User: Which surface of the target does this 74-residue minibinder cover? The target is a PadR-like family transcriptional regulator from Bacillota.

Target: MNELILKKYIPMTETTYYTLLALNEPRHGYAIMQFISELTQKRIQMGTGTLYTMLGRLVEDRLIKIVSQDSVKKVYHITEEGNELIKMEIDRLTHQLENGEQIYGK

Starting binder: DELSEPELFDEFFDVLFDFMDDVKEHGVDSEETRRSRRALEEMAEKLKARYEQTGNEMLKEAADFIEEVFRKHQ

Folding the sequences together gives this model.
Amino acid sequence: MNELILKKYIPMTETTYYTLLALNEPRHGYAIMQFISELTQKRIQMGTGTLYTMLGRLVEDRLIKIVSQDSVKKVYHITEEGNELIKMEIDRLTHQLENGEQIYGK
Amino acid sequence: DELSEPELFDEFFDVLFDFMDDVKEHGVDSEETRRSRRALEEMAEKLKARYEQTGNEMLKEAADFIEEVFRKHQ
């Protein structure tokens, strides 16, 4: 894992986190927005501009890739490096939750 | 056969990416970029018209984002 990528993305913003989760399976632009909205029960409703900027950055950093078959519609999918990164963030969040529960009681 | 909202948003992303790719590859003054700029302008009008019909604020946000893109790439 590239140390510059780790520094840039860990700890992860919620918008990045849920975008990477949505791209665990190949999805095109609006489908990503819908998936995030449904998964979070509308708590996160990502704007189109925000998603556009995010997708461009994630492709540039090779955390996702474009996998469209005929180039008419861009379909995105997480890469192996992206999968490594999301798993590291999930682990970080898991430890944070455990520490919080130890102190605040559950 | 009017586009559904999901299809309209998919078209928005396609047209936006095409314009931005043209700017990066061919610059702002190429024939390729002028074509994709017109397509993106037409997309903004479609989004605004659908917003006026439906009140869906995400359509307005997408149209406003296109205007921001144009301001940045004049």

Model: It covers a helical patch bearing the target's Tyr30, Met33, Thr48 and Tyr52, bordered by loop residues His28, Lys73 and Lys74. The binder's first helix supplies hydrophobic and acidic side chains, while its third lies by the target's Thr48. All structures and outcomes here are computed, not measured.

User: Tell me if editing the binder's aspartate 10 to asparagine, threonine 33 to serine and alanine 62 to serine compromises binding.

Model: No, predicted binding is intact. Asn10 keeps a hydrogen bond to target His28 but loses the salt bridge to target Lys73. Ser62 gains a hydrogen bond to target Thr48 as binder Glu61 loses its own, and position 33 has no steady contact. Ties are not carried forward.

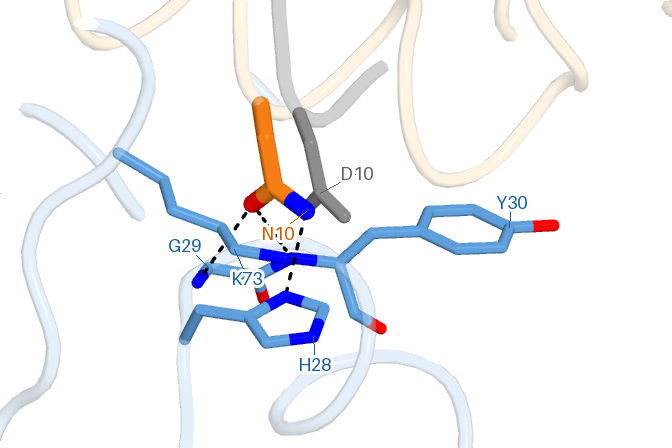
Aspartate 10 to asparagine, with the old side chain gray, the new one orange, and target His28, Tyr30 and Lys73 blue. Here and below, any dashes link polar atoms that lie close in one sampled model; the description keeps to bonds found in a majority of the models.

User: Where does aspartate 14 to alanine with glutamate 61 to aspartate land relative to the running best?

Model: On par, in the predictions. Ala14 rests against target Val72, and the shorter Asp61 still hydrogen-bonds to target Thr48, though no longer to Gly49. Glutamate's extra reach seems dispensable.

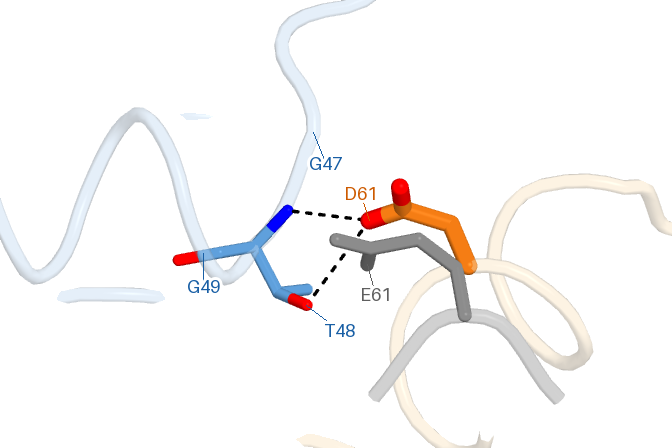
Glutamate 61 to aspartate, beside target Gly47, Thr48 and Gly49.

User: Classify proline 6 to phenylalanine with glutamate 61 to asparagine as affinity-enhancing, affinity-reducing or neutral.

Model: Affinity-reducing, as modelled. In the running best, Pro6 touches target Tyr30 and Glu61 bonds to target Thr48 and Gly49. The variant cannot be placed reliably, so contacts don't explain the drop.

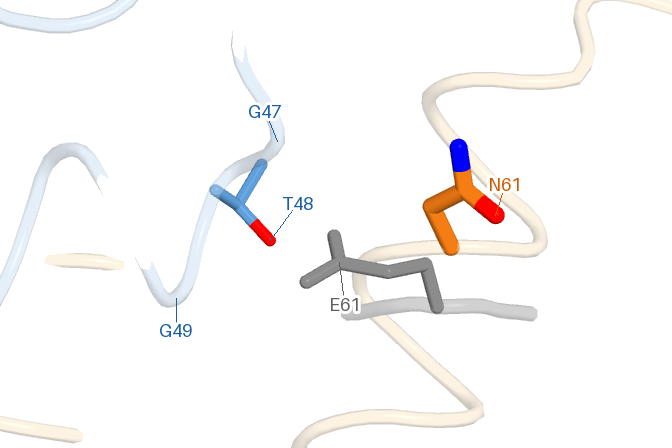
Glutamate 61 to asparagine, with target Gly47, Thr48 and Gly49.

User: Do asparagine 56 to aspartate and glutamate 68 to glycine compromise binding?

Model: No, expected binding is about the same. Neither position, one in a loop and one in the third helix, steadily touches the target before or after. The start remains the running best.

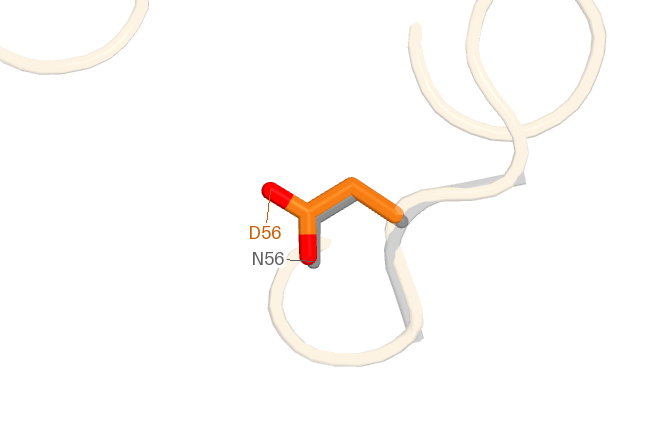
Asparagine 56 to aspartate, with no target residue near enough to draw.

User: Where does leucine 16 to methionine with alanine 62 to serine land?

Model: Far above the running best in the predictions, so both edits carry forward. Met16 lies against target Tyr52, as leucine does, and Ser62's hydroxyl turns a nonpolar contact with target Thr48 into a hydrogen bond. Binder Asp10 now reaches the target's Gly29 backbone, and binder Phe13 its Leu55, although binder Asp21 loses a salt bridge. Flexible methionine may let the helix settle better. Ser62 also appears in an earlier tie, which points toward Met16 without isolating it.

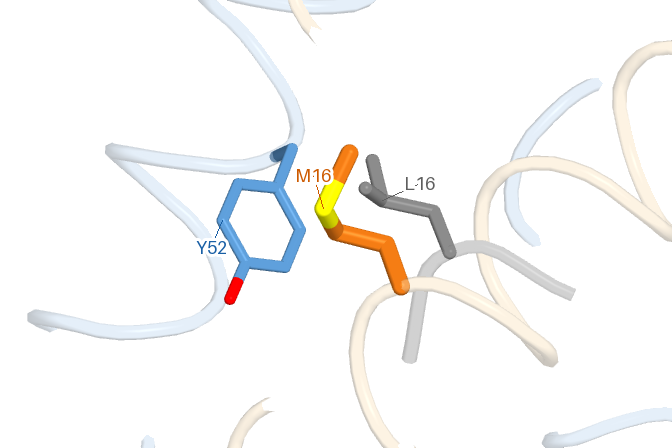
Leucine 16 to methionine, beside target Tyr52.

User: How would you classify methionine 16 to glutamine with glutamate 61 to asparagine?

Model: Strongly affinity-reducing, by prediction. Gln16 leaves target Tyr52 and only grazes Thr48 and Gly49, while Asn61 gives up an already marginal contact. Binder Asp10 loses its bonds to the target backbone. A polar amide probably suits the tyrosine ring less well than methionine does.

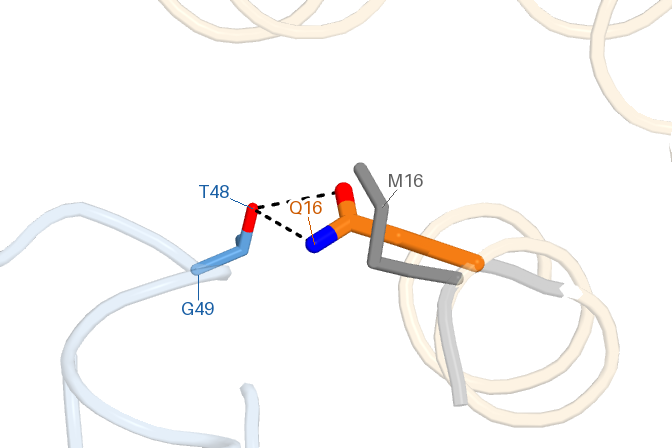
Methionine 16 to glutamine near target Thr48 and Gly49, with the old binder laid onto the new pose.

User: Tell me if methionine 16 to tryptophan, methionine 20 to phenylalanine and serine 62 to histidine compromise binding.

Model: Yes, predicted binding suffers badly. Bulky rings replace side chains facing target Tyr52 and Thr48. Crowding is plausible, but no dependable arrangement emerges to confirm it.

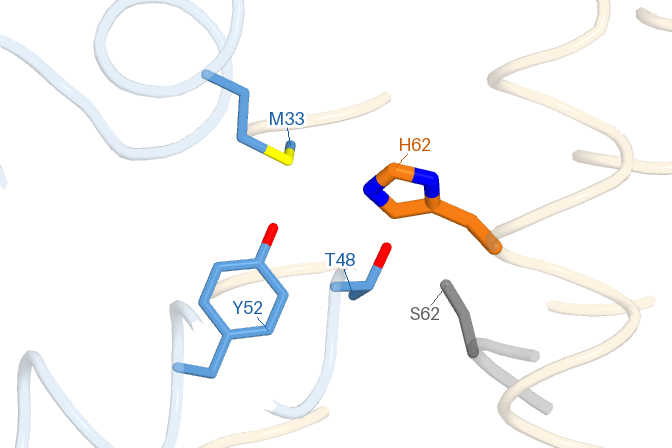
Serine 62 to histidine, with target Met33, Thr48 and Tyr52.

User: Where does the variant with phenylalanine 17 to isoleucine, aspartate 18 to glutamate and methionine 20 to phenylalanine land?

Model: Far below the running best, as computed. Phe17 spans the target's Tyr52, Leu55, Gly56, Lys74 and Tyr76, whereas Ile17 reaches only Lys74. Position 18 loses its salt bridge to that lysine. Phe20 leans on target Tyr52, apparently too little compensation.

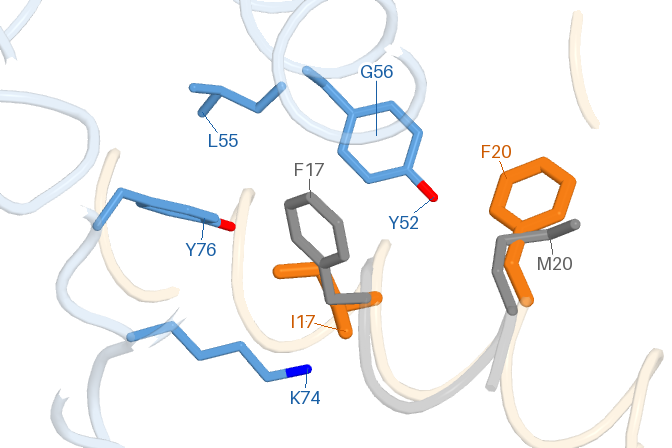
Phenylalanine 17 to isoleucine and methionine 20 to phenylalanine, with target Tyr52, Leu55, Lys74 and Tyr76.

User: Classify phenylalanine 9 to leucine with methionine 20 to arginine.

Model: Affinity-enhancing in the predictions, and it becomes the running best. Where Met20 only brushes target Tyr52, Arg20 lies along it, hydrogen-bonds to the target's Gly56 backbone and forms a salt bridge with its Glu60. A long stem with a charged tip seems to suit this aromatic and acidic spot. Leu9 keeps target Tyr30 but releases Thr48; the edits' contributions cannot be separated.

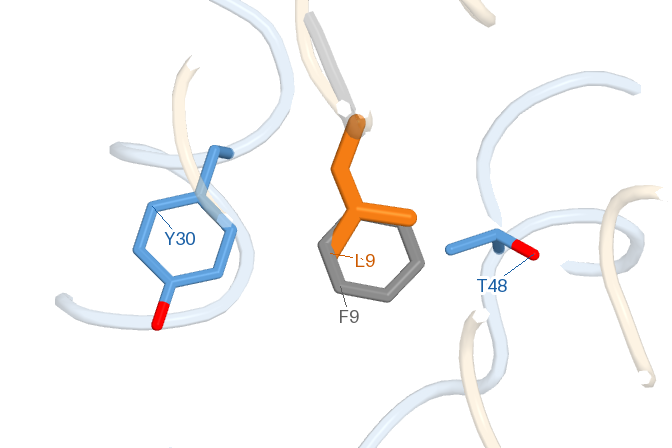
Phenylalanine 9 to leucine, beside target Tyr30 and Thr48.

User: Do methionine 16 to leucine and arginine 20 to methionine compromise binding?

Model: Yes, modelled binding falls sharply. Both restored residues touch target Tyr52, but the links from position 20 to target Gly56 and Glu60 vanish, as does binder Asp10's bond to target Gly29. Simply covering the tyrosine appears insufficient.

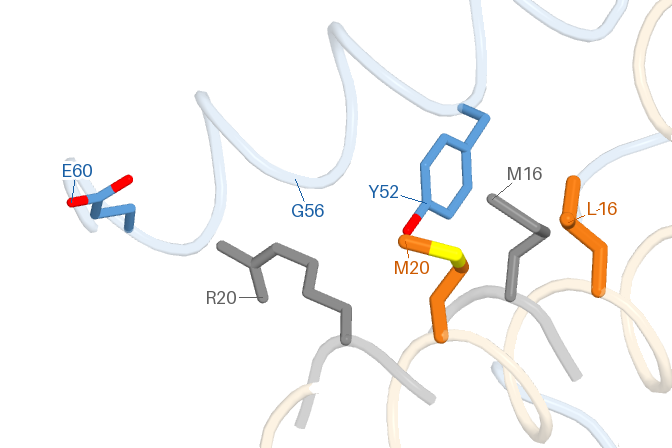
Arginine 20 to methionine and methionine 16 to leucine, with target Tyr52, Gly56 and Glu60.

User: Where does aspartate 10 to asparagine with phenylalanine 17 to histidine land?

Model: Far below the running best, by prediction. Asn10 loses the salt bridge to target Lys73, and His17 keeps only target Lys74 of phenylalanine's partners. Since Asn10 is tolerated in an earlier variant, the smaller, more polar ring is the likelier cause.

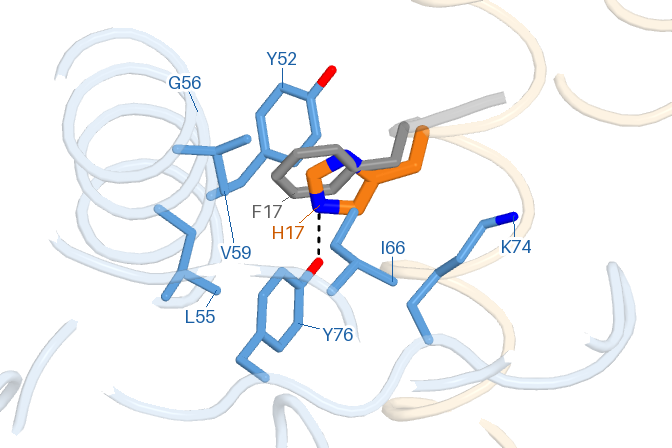
Phenylalanine 17 to histidine, among target Tyr52, Leu55, Ile66, Lys74 and Tyr76.

User: Classify the variant with aspartate 14, methionine 16 and phenylalanine 17 each changed to leucine.

Model: Predicted to be strongly affinity-reducing. The edits remove Asp14, which bonds to the target's Lys74 backbone, and alter side chains lying against its Tyr52. With no trustworthy placement, the new contacts are unknown.

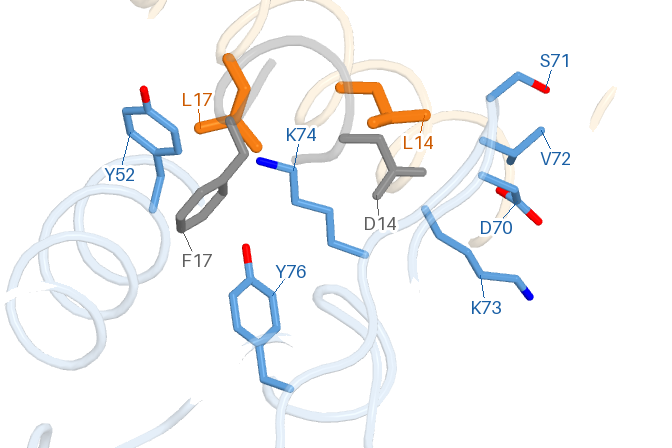
Phenylalanine 17 to leucine and aspartate 14 to leucine, with target Tyr52, Lys73, Lys74 and Tyr76.

User: Tell me if aspartate 10 to leucine with phenylalanine 12 to tyrosine compromises binding.

Model: Yes, computed binding is much weaker. Leu10 still touches target His28 and Lys73 but cannot make aspartate's salt bridge or its bonds to the target's Gly29 and Tyr30 backbone. Tyr12 retains the contact with target Thr48, so the lost polar anchor probably matters more.

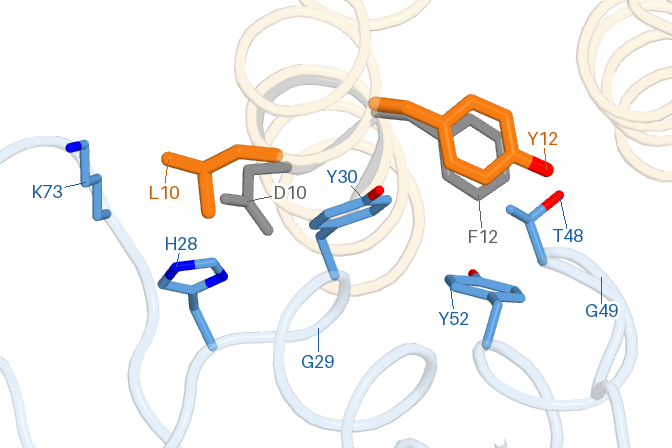
Aspartate 10 to leucine and phenylalanine 12 to tyrosine, with target His28, Tyr30, Thr48 and Lys73.

User: Where does phenylalanine 13 to glutamine with aspartate 18 to alanine land?

Model: Far below the running best, as modelled. Phe13 nestles among the target's Gly29, Met33, Thr48, Leu51, Tyr52 and Leu55. Gln13 manages only Tyr52 and a bond to the Thr48 backbone, likely leaving this greasy pocket underfilled. Ala18 also forfeits the salt bridge to target Lys74.

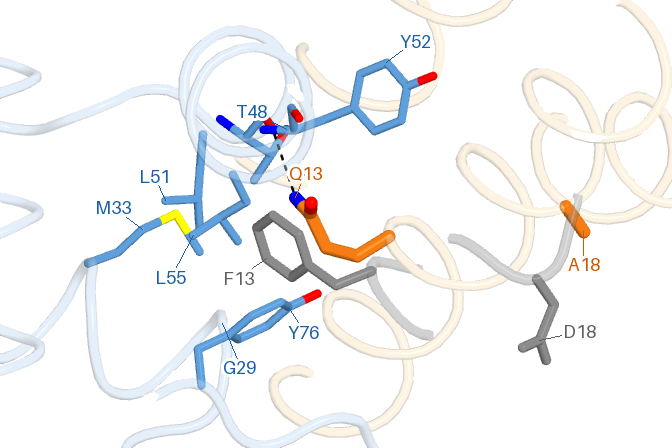
Phenylalanine 13 to glutamine and aspartate 18 to alanine, with target Met33, Thr48, Leu51, Tyr52 and Leu55.

User: Classify aspartate 14 to tryptophan with phenylalanine 17 to histidine.

Model: Strongly affinity-reducing, the predictions say. Trp14 spreads over the target's loop but loses aspartate's bond to the Lys74 backbone. His17 holds target Lys74 and Tyr76 while losing Tyr52, Leu55, Gly56 and Ile66, again suggesting that histidine is a poor substitute here.

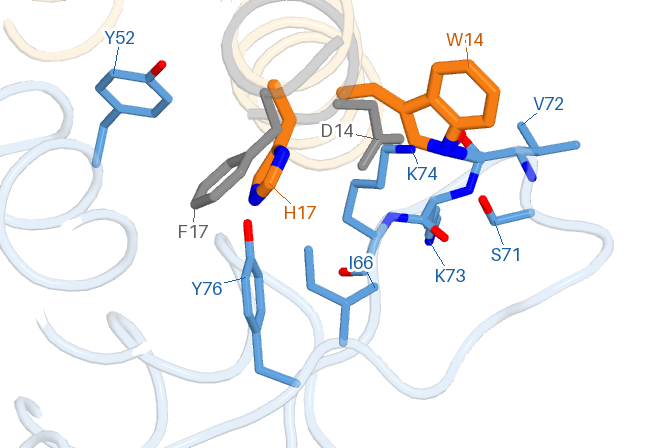
Phenylalanine 17 to histidine and aspartate 14 to tryptophan, with target Tyr52, Ser71, Lys73, Lys74 and Tyr76.

User: Do glutamate 42 to arginine, valine 69 to threonine and phenylalanine 70 to leucine compromise binding?

Model: They don't; they strengthen predicted binding, and this variant becomes the running best. Position 42 is in the second helix and the others in the third, none in steady contact with the target before or after. The contacts don't explain the gain.

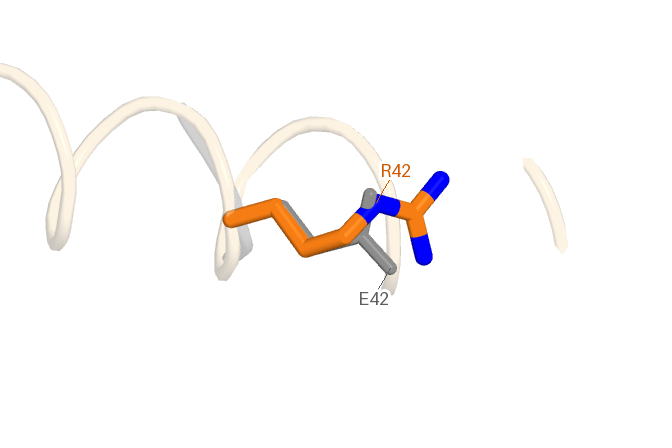
Glutamate 42 to arginine, with no target residue close enough to show.

User: Where does the variant with phenylalanine 13 to tryptophan, methionine 16 to leucine and phenylalanine 17 to aspartate land?

Model: Far below the running best, as computed. Trp13 loses target Met33 and Thr48, while Leu16 stays on target Tyr52. Asp17 hydrogen-bonds to that tyrosine but abandons most of phenylalanine's contacts, and its charge probably suits the hydrophobic site poorly. Binder Asp10 and Asp14 also lose their bonds to the target backbone.

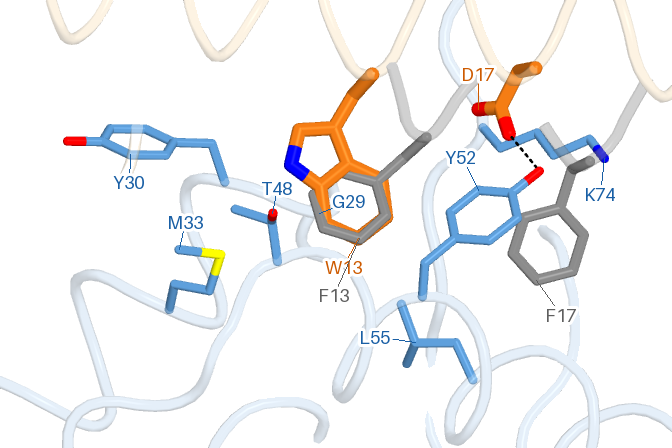
Phenylalanine 13 to tryptophan and phenylalanine 17 to aspartate, with target Met33, Tyr52, Leu55 and Lys74.

User: Classify aspartate 10 to threonine, phenylalanine 12 to glutamine and phenylalanine 17 to threonine together.

Model: Expected to be strongly affinity-reducing. Gone are the charge facing target Lys73 and the rings against target Thr48 and Tyr52. No reliable complex is predicted, so the loss cannot be traced to one edit.

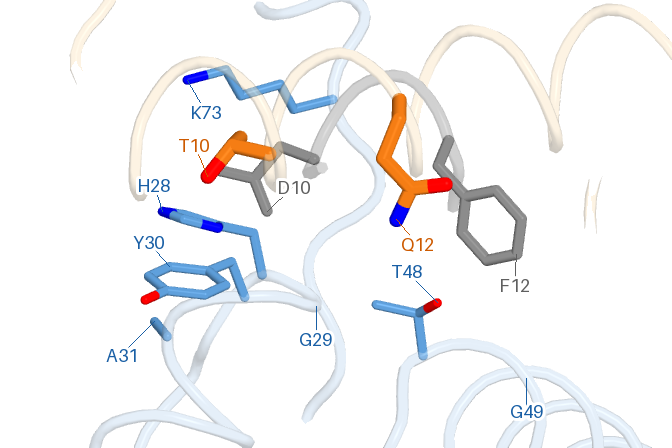
Aspartate 10 to threonine and phenylalanine 12 to glutamine, with target His28, Tyr30, Thr48 and Lys73.

User: Which design is best overall?

Model: The one carrying Leu9, Met16, Arg20, Arg42, Ser62, Thr69 and Leu70. It is predicted to bind far better than the start, with a confidently modelled interface.

Final binder: DELSEPELLDEFFDVMFDFRDDVKEHGVDSEETRRSRRALERMAEKLKARYEQTGNEMLKESADFIEETLRKHQ

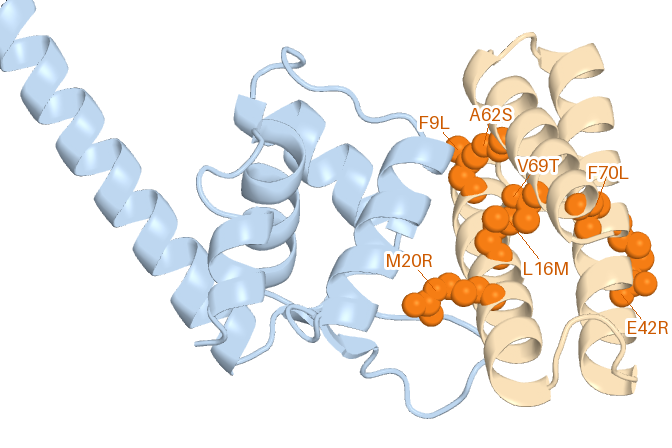
The final complex, with the target pale blue, the binder pale orange and side chains that differ from the start as orange spheres.

User: What does this target want from a binder?

Model: The predictions favor a helix with phenylalanines at 13 and 17, filling the hydrophobic surface around target Tyr52 and Leu55, and flexible methionine at 16. Around that core they favor complementary charges: aspartates at 10, 14 and 18 toward target Lys73, Lys74 and nearby backbone, and arginine at 20 toward target Glu60. A small serine at 62 suits target Thr48.

They disfavor variants with smaller or polar residues at 13 or 17, glutamine or a return to leucine at 16, leucine at 10, or bulky rings at 16, 20 and 62 together. Because the edits come in groups, each single-position preference remains an inference.